# Mutating an antibody Fv against a PqqD family protein

The starting design was a 233-residue antibody Fv, modelled with CDR-H2, CDR-H3 and CDR-L3 making most of its contact with a PqqD family protein. All structures and binding changes here were predicted by computation, and none was confirmed by measurement.

Target sequence: MKIKKGFILKSVSDKFIVVPVGEEAVNFNGLMTLNKSGKLLFEALQQESTIESLTELVMEKYEIDQRTAKLDVESFVKKLKDKQIIE

Starting design: VH: EVQLVQSGAEVKEPGSSVKVSCKASGGSFSDSYFSWVRQAPGQGLEWMGVIIIILDITNYAQKFQGRVTITADESTTTVYMELSSLRSDDTALYYCARAATGYDFDFLIFLALDPWGQGTLVTVSS VL: AIRMTQSPSSLSASVGDRVTITCRASQSIGSNLNWYQQKPGKAPKVLIYGASSLQSGVPSRFSGSGSGTDFTLTISRLQPEDFATYYCQQLSFSVISFGGGTKVEIK

H: and L: mark the binder's heavy and light chains, and unprefixed residues belong to the target. Numbering is sequential along each chain.

CDR-H3 ran beside the target's F28–N29 loop and the following strand, pairing backbone to backbone: H:D106 with T33, H:L108 with L31 and H:F110 with N29. H:F107 lay against F28, M32, K83 and I85, and H:F110 covered N29, G30 and L31. H:D104 and H:D106 formed salt bridges with the helical residues K83 and K79, respectively.

In CDR-H2, H:I54 touched I17, and H:L55 touched I17, V19 and L31. L:F93 sat among V19, P20, A25 and L31, while L:I2, L:N32 and L:S92 met the stretch from A25 to N29.

A script chose the mutations. Each variant was built on, and compared with, the best design so far, which I call the template.

## H:I54G

With H:I54G, predicted target binding was diminished. The isoleucine had rested on I17 in a target strand, whereas the glycine variant could not be placed reliably. Glycine removes a hydrophobic side chain and loosens the backbone, and either could have been the cost. The starting design remained the template.

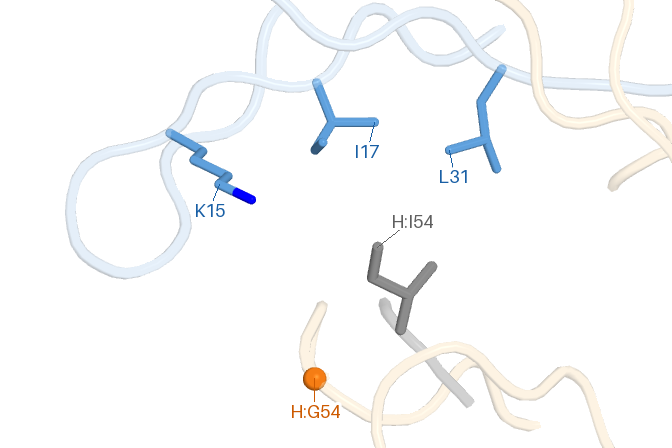
H:I54G near K15, I17 and L31, with the old side chain gray, the new residue orange and target residues blue. The close-ups each come from a single predicted structure, whose polar contacts are dashed; the discussion ignores those that don't recur across predictions.

## H:G102E and H:L108K

What H:G102E with H:L108K produced was tighter predicted binding. Position H:102 had no persistent target contact before or after, and H:K108 kept the leucine's backbone hydrogen bond to L31. L:V95 gained contact with V26, while H:D104 stopped packing against K83 and H:D106 lost a hydrogen bond to T33.

These shifts do not explain the gain, and neither mutation can be credited alone. Both went into the template.

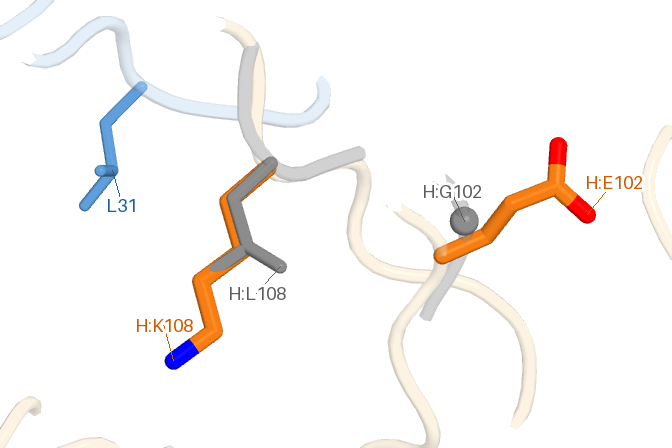
H:L108K and H:G102E, shown with target L31.

## H:L55M and L:L91H

Modelled binding under H:L55M and L:L91H was impaired. H:L55 had leaned on I17 and V19, and L:L91 had only grazed N29. The variant gave no dependable pose, so its contacts cannot say whether the flexible methionine or the more polar histidine was responsible. Neither was kept.

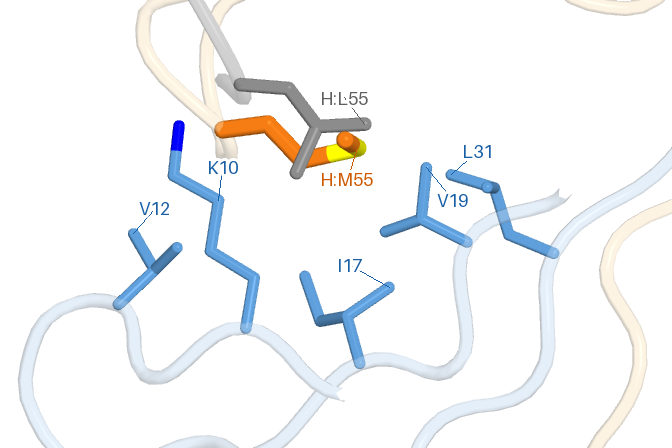
H:L55M beside target K10, V12, I17, V19 and L31.

## H:F107W and H:I109K

In the H:F107W plus H:I109K variant, predicted recognition of the target was improved over the template. Tryptophan retained F28, M32 and K83, gave up I85 and reached G30 and L31. H:K109 settled against N29, which the isoleucine had only brushed. The H:D104 salt bridge to K83 disappeared, as did H:D106 packing against M32.

A broader ring may suit the exposed strand, and lysine may be a better neighbour for polar N29, but this variant could not separate the two. Both were carried forward.

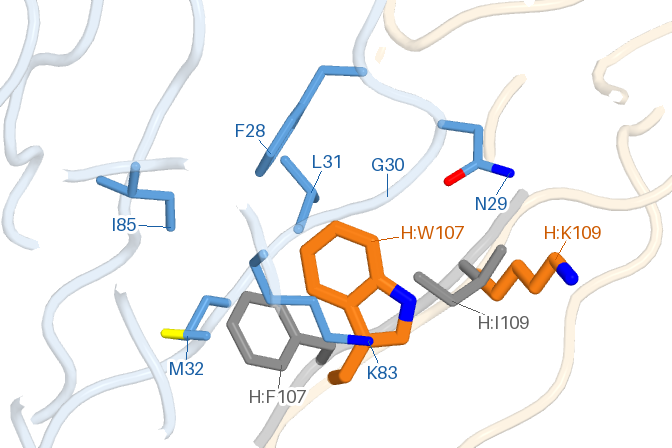
H:F107W and H:I109K with target F28 through M32, K83 and I85.

## H:D106N

For binding to the target, H:D106N was predicted to be beneficial. The backbone pairing with T33 survived, and the salt bridge to K79 gave way to a side-chain hydrogen bond with the T33 backbone.

Asparagine has nearly the shape of aspartate, but it can donate hydrogen bonds and is cheaper to take out of water. That plausibly outweighed the lost charge pair. H:N106 joined the template.

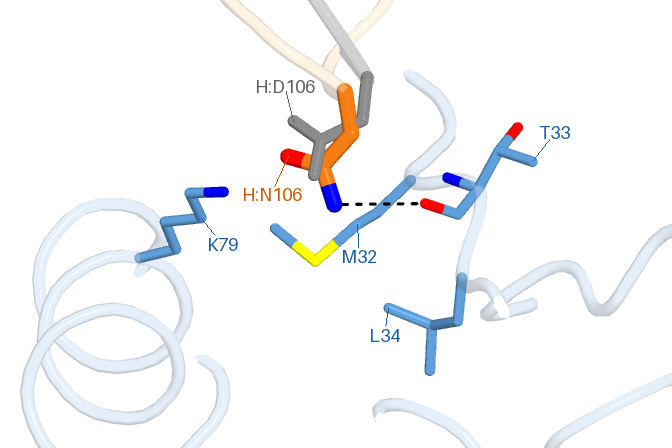
H:D106N among target M32, T33, L34 and K79.

## L:L91F and L:F93A

With L:L91F and L:F93A, computed binding was greatly diminished. Position L:91 stayed marginal to N29. L:A93 kept P20 and the backbone bond to F28, but lost the ring's packing against V19, A25 and L31 and the backbone bond to A25. Elsewhere, H:I54 left I17, H:I57 reached V19 and L:A1 bonded to E23.

Uncovering the hydrophobic patch beneath the ring is the likeliest cause, although L:L91F may have contributed. The template was unchanged.

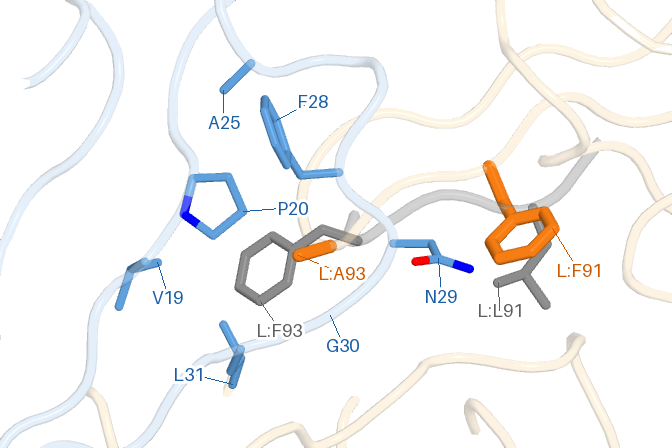
L:F93A and L:L91F with target V19, P20, A25 and F28 through L31.

## H:D104G and L:F93Y

H:D104G with L:F93Y produced much weaker predicted binding. Neither residue at H:104 held a stable target contact. L:Y93 packed against the same residues as phenylalanine and added a hydrogen bond to the P20 backbone. However, its backbone bond to A25 was gone, along with the bond from L:S92 to V26.

The hydroxyl may have nudged CDR-L3 out of position, or glycine may have loosened CDR-H3. Both mutations were dropped.

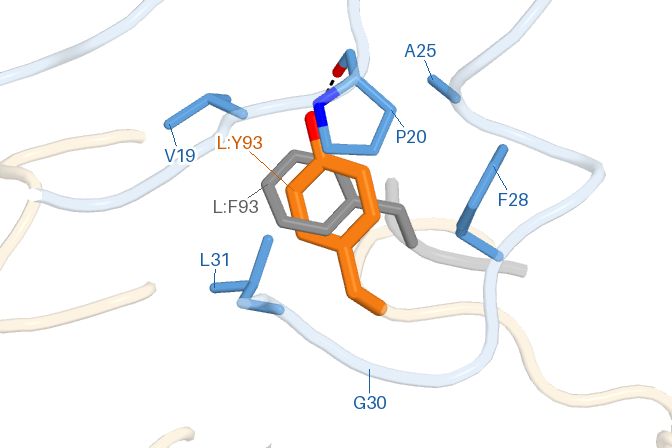
L:F93Y against target V19, P20, A25, F28 and L31.

## H:F110S and L:F93Y

Predicted binding under H:F110S and L:F93Y was severely impaired. No trustworthy pose emerged. In the template, H:F110 covered N29, G30 and L31, and L:F93 also touched L31. Serine is small and polar, so it probably could not replace that cover, though the tyrosine may have shared the blame. The template stood.

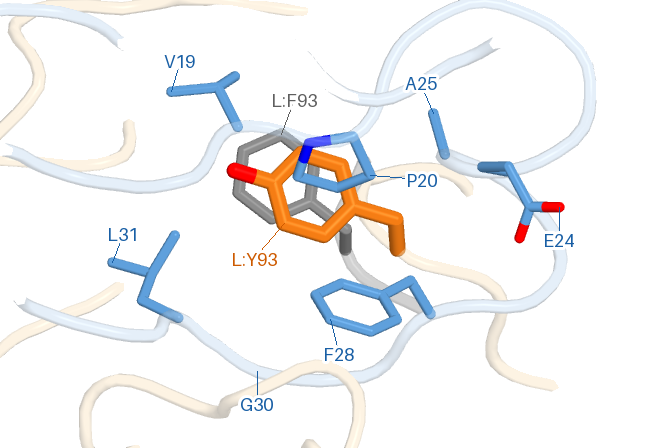
L:F93Y laid onto the earlier design's pose, near target V19, P20, E24, A25, F28 and L31.

## H:I52F and L:F93H

In the H:I52F plus L:F93H variant, modelled recognition was far poorer than in the template. H:I52 had made no lasting target contact, and the new complex was too uncertain to read. Histidine may be too polar for the patch around V19 and L31, and a ring at H:52 could have crowded its neighbours. Neither was adopted.

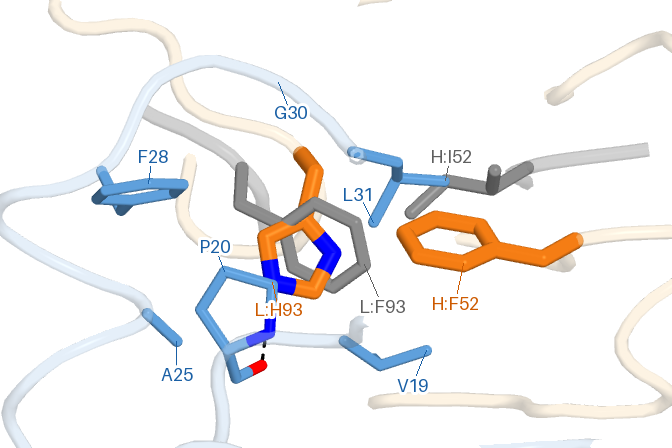
L:F93H and H:I52F with target V19, P20, A25, F28 and L31.

## H:K108M and L:F93Y

For predicted binding, H:K108M with L:F93Y was detrimental. Methionine preserved the backbone bond to L31, and H:N106 gained a hydrogen bond to T33. Tyrosine again bonded to P20 while its backbone link to A25 and the L:S92 link to V26 were lost.

Seeing the same trade beside a different partner mutation suggests that the hydroxyl disturbed CDR-L3, though it does not prove that this caused the decline. The pair was discarded.

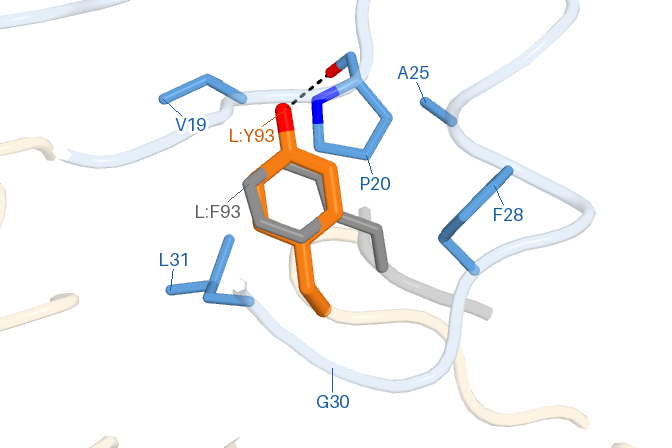
L:F93Y surrounded by target V19, P20, A25, F28, G30 and L31.

## H:W107F

With H:W107F, predicted target binding was roughly preserved. Phenylalanine lost N29 but still lay against F28, G30, L31, M32 and K83, so either ring apparently served here. That hints that H:I109K mattered more in the earlier paired gain, although H:106 had changed in between. The template kept H:W107.

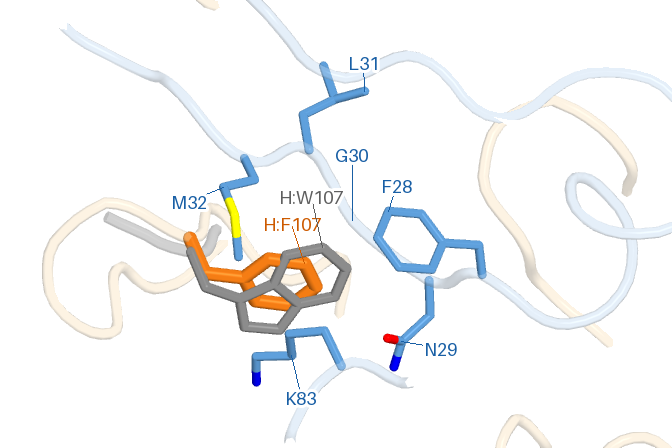
H:W107F alongside target F28 through M32 and K83.

## H:I54L and H:K109I

What H:I54L with H:K109I produced was much weaker computed binding. H:L54 held I17 and added V12, and H:K108 gained packing against L31. H:I109 only skimmed N29 and G30, where lysine had rested on N29.

The added hydrophobic contact did not rescue the variant. A preference for lysine at H:109 would fit, but the altered branching at H:54 cannot be excluded. Neither mutation was retained.

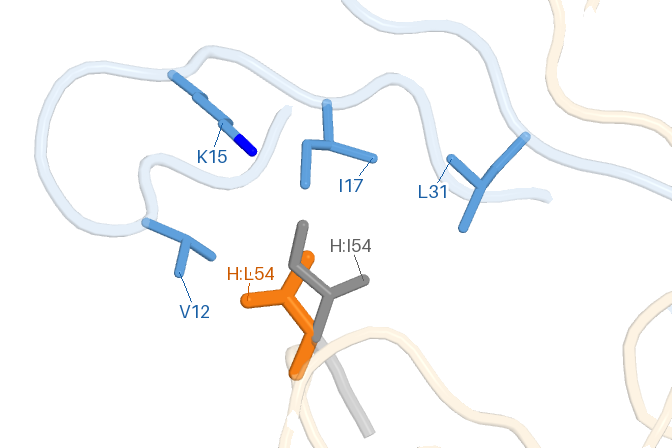
H:I54L next to target V12, K15, I17 and L31.

## H:L55M and H:F110V

Binding under H:L55M and H:F110V was predicted to be badly impaired. Methionine reproduced the leucine's contacts with K10, I17, V19 and L31. H:V110 kept its packing and backbone bond with N29 but no longer reached G30 or L31. L:S92 also lost its bond to V26, and L:F93 its packing against A25.

The contacts point mainly to valine being too short, although methionine was present in an earlier losing pair too. The template stayed as it was.

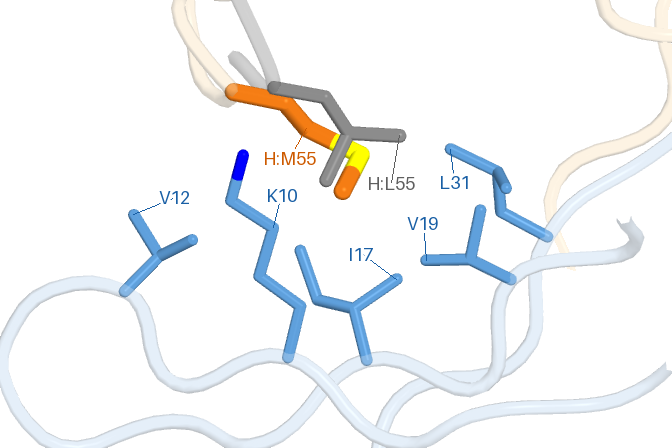
H:L55M with target K10, V12, I17, V19 and L31.

## L:V95T

In the L:V95T variant, predicted recognition was improved over the template. Threonine, like valine, made only glancing contact with V26. The gains appeared at its neighbours: L:S94 bonded to the A25 backbone through both its backbone and its side chain, and L:S92 came against N27.

Swapping a methyl for a hydroxyl while keeping the branched shape may have let CDR-L3 sit better on this helical stretch. L:T95 entered the template.

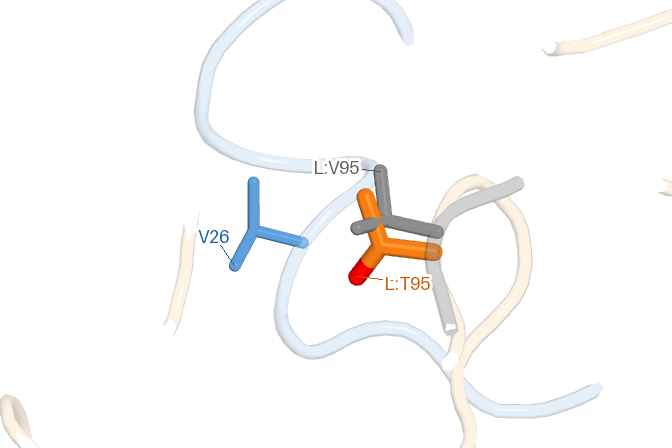
L:V95T beside target V26.

## H:D56N and H:W107F

For modelled binding, H:D56N with H:W107F was detrimental. Position H:56 made no consistent contact in either form, and H:F107 again lost N29. L:S92 lost its bond to V26 and its contact with N27, and the backbone pairing with A25 moved from L:S94 to L:F93. A restored H:D104 salt bridge to K83 and an added H:F110 bond to N29 did not compensate.

H:W107F alone had been about neutral, which casts suspicion on H:D56N, but that comparison predated L:V95T. Both were left out.

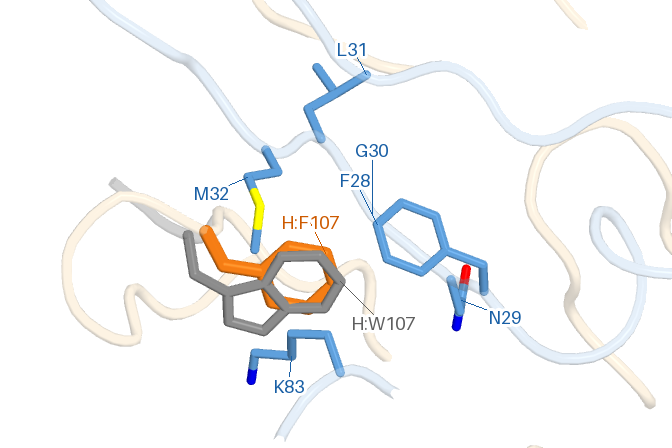
H:W107F against target F28 through M32 and K83.

## H:F110L and L:F93W

With H:F110L and L:F93W, expected binding was sharply diminished. H:L110 stayed on N29 but lost G30 and L31, as valine had. L:W93 traded packing against F28 for G30 and bonded to the P20 backbone. L:S92 lost its V26 bond and N27 contact, and H:W107 came off N29.

Too little cover from leucine and too much bulk from tryptophan are both plausible causes. The template was retained.

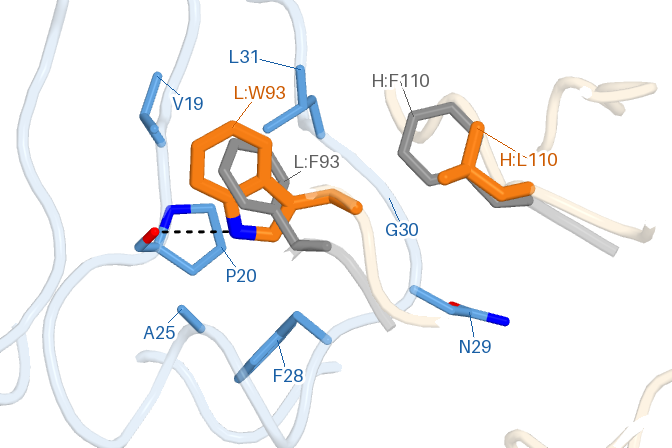
L:F93W and H:F110L with target V19, P20, A25 and F28 through L31.

## H:K108I and L:F93L

H:K108I with L:F93L produced far weaker predicted binding. H:I108 kept the L31 backbone bond and added contact with T33. L:L93 shifted its packing from V19 and A25 toward N29 and G30. Meanwhile H:F110 lost G30, H:W107 lost N29 and L:S92 lost N27, although backbone hydrogen bonds were gained at A25, N29 and T33.

Hydrophobicity alone may be insufficient at L:93, but removing the H:108 lysine could also have hurt. Neither change was carried forward.

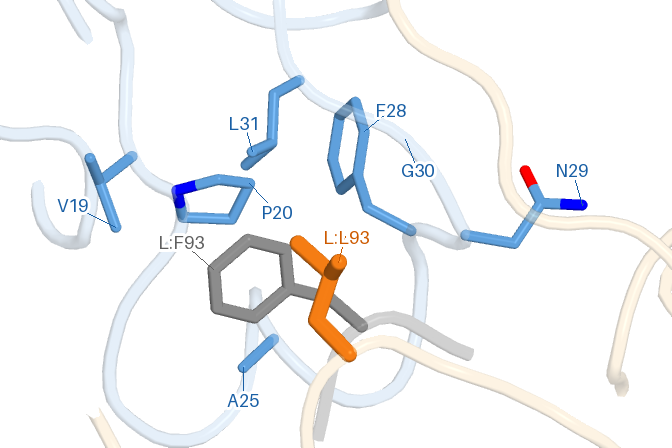
L:F93L among target V19, P20, A25 and F28 through L31.

## H:W107F and H:K109L

In the H:W107F plus H:K109L variant, computed recognition was far poorer than in the template. H:F107 touched only M32, H:L109 had no sustained contact, and L:S92 lost its bonds to A25 and V26 and its contact with N27.

Phenylalanine had kept broad contact when it sat beside H:K109, so the lysine may help hold this loop in place. The pair was rejected.

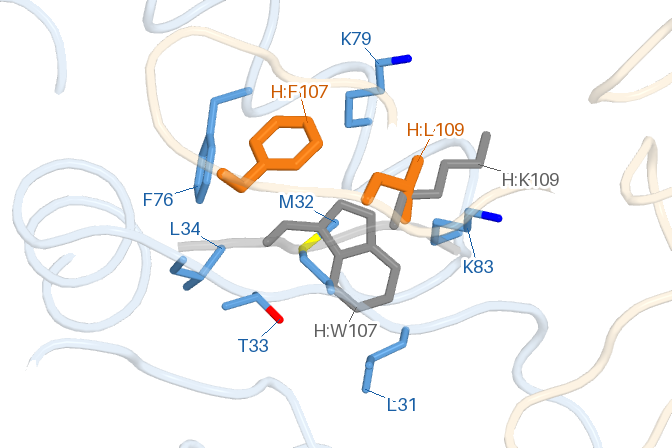
H:W107F and H:K109L, with the old binder laid onto the new pose, near target L31 through L34, F76, K79 and K83.

## The final design

The best design was the template established by L:V95T. It carried H:G102E, H:D106N, H:F107W, H:L108K, H:I109K and L:V95T, had a confidently modelled interface, and was predicted to bind far better than the start.

Final design: VH: EVQLVQSGAEVKEPGSSVKVSCKASGGSFSDSYFSWVRQAPGQGLEWMGVIIIILDITNYAQKFQGRVTITADESTTTVYMELSSLRSDDTALYYCARAATEYDFNWKKFLALDPWGQGTLVTVSS VL: AIRMTQSPSSLSASVGDRVTITCRASQSIGSNLNWYQQKPGKAPKVLIYGASSLQSGVPSRFSGSGSGTDFTLTISRLQPEDFATYYCQQLSFSTISFGGGTKVEIK

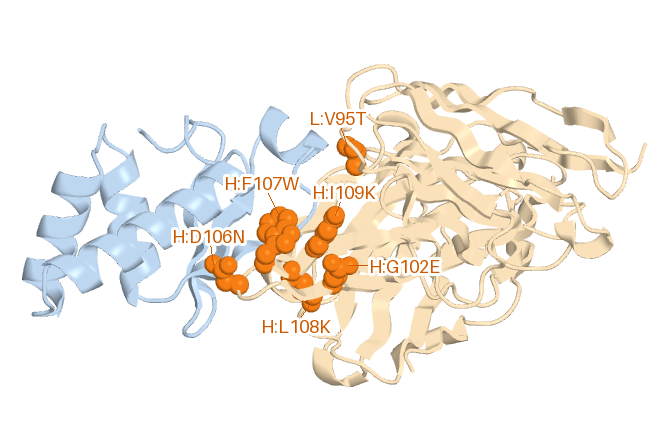
The whole final complex, with the target pale blue, the binder pale orange and side chains that differ from the start as orange spheres.

## What this target wants from a binder

The predictions favored a CDR-H3 that paired its backbone with N29, L31 and T33 and covered that stretch with aromatic rings. At H:107, tryptophan was retained, though phenylalanine did about as well when tried alone. At H:110, phenylalanine reached G30 and L31 where valine and leucine did not. Polar residues were favored around these rings: asparagine over aspartate at H:106 and, on evidence from paired mutations, lysines at H:108 and H:109.

On the light chain, the models favored phenylalanine at L:93 over V19, P20, A25 and L31. The flanking serines L:S92 and L:S94 bonded to the target backbone, apparently helped by threonine at L:95. In CDR-H2, the favored design kept hydrophobic H:I54 and H:L55 on the strand bearing I17 and V19.

The predictions argued against glycine at H:54, smaller side chains at H:110, aliphatic residues at H:109 and every tested replacement of L:F93. Only the first was tried alone, so the others rest on repeated patterns. Extra contacts and salt bridges were poor guides by themselves, and several variants that gained them while loosening CDR-L3's hold on A25 to N27 were predicted to bind more weakly.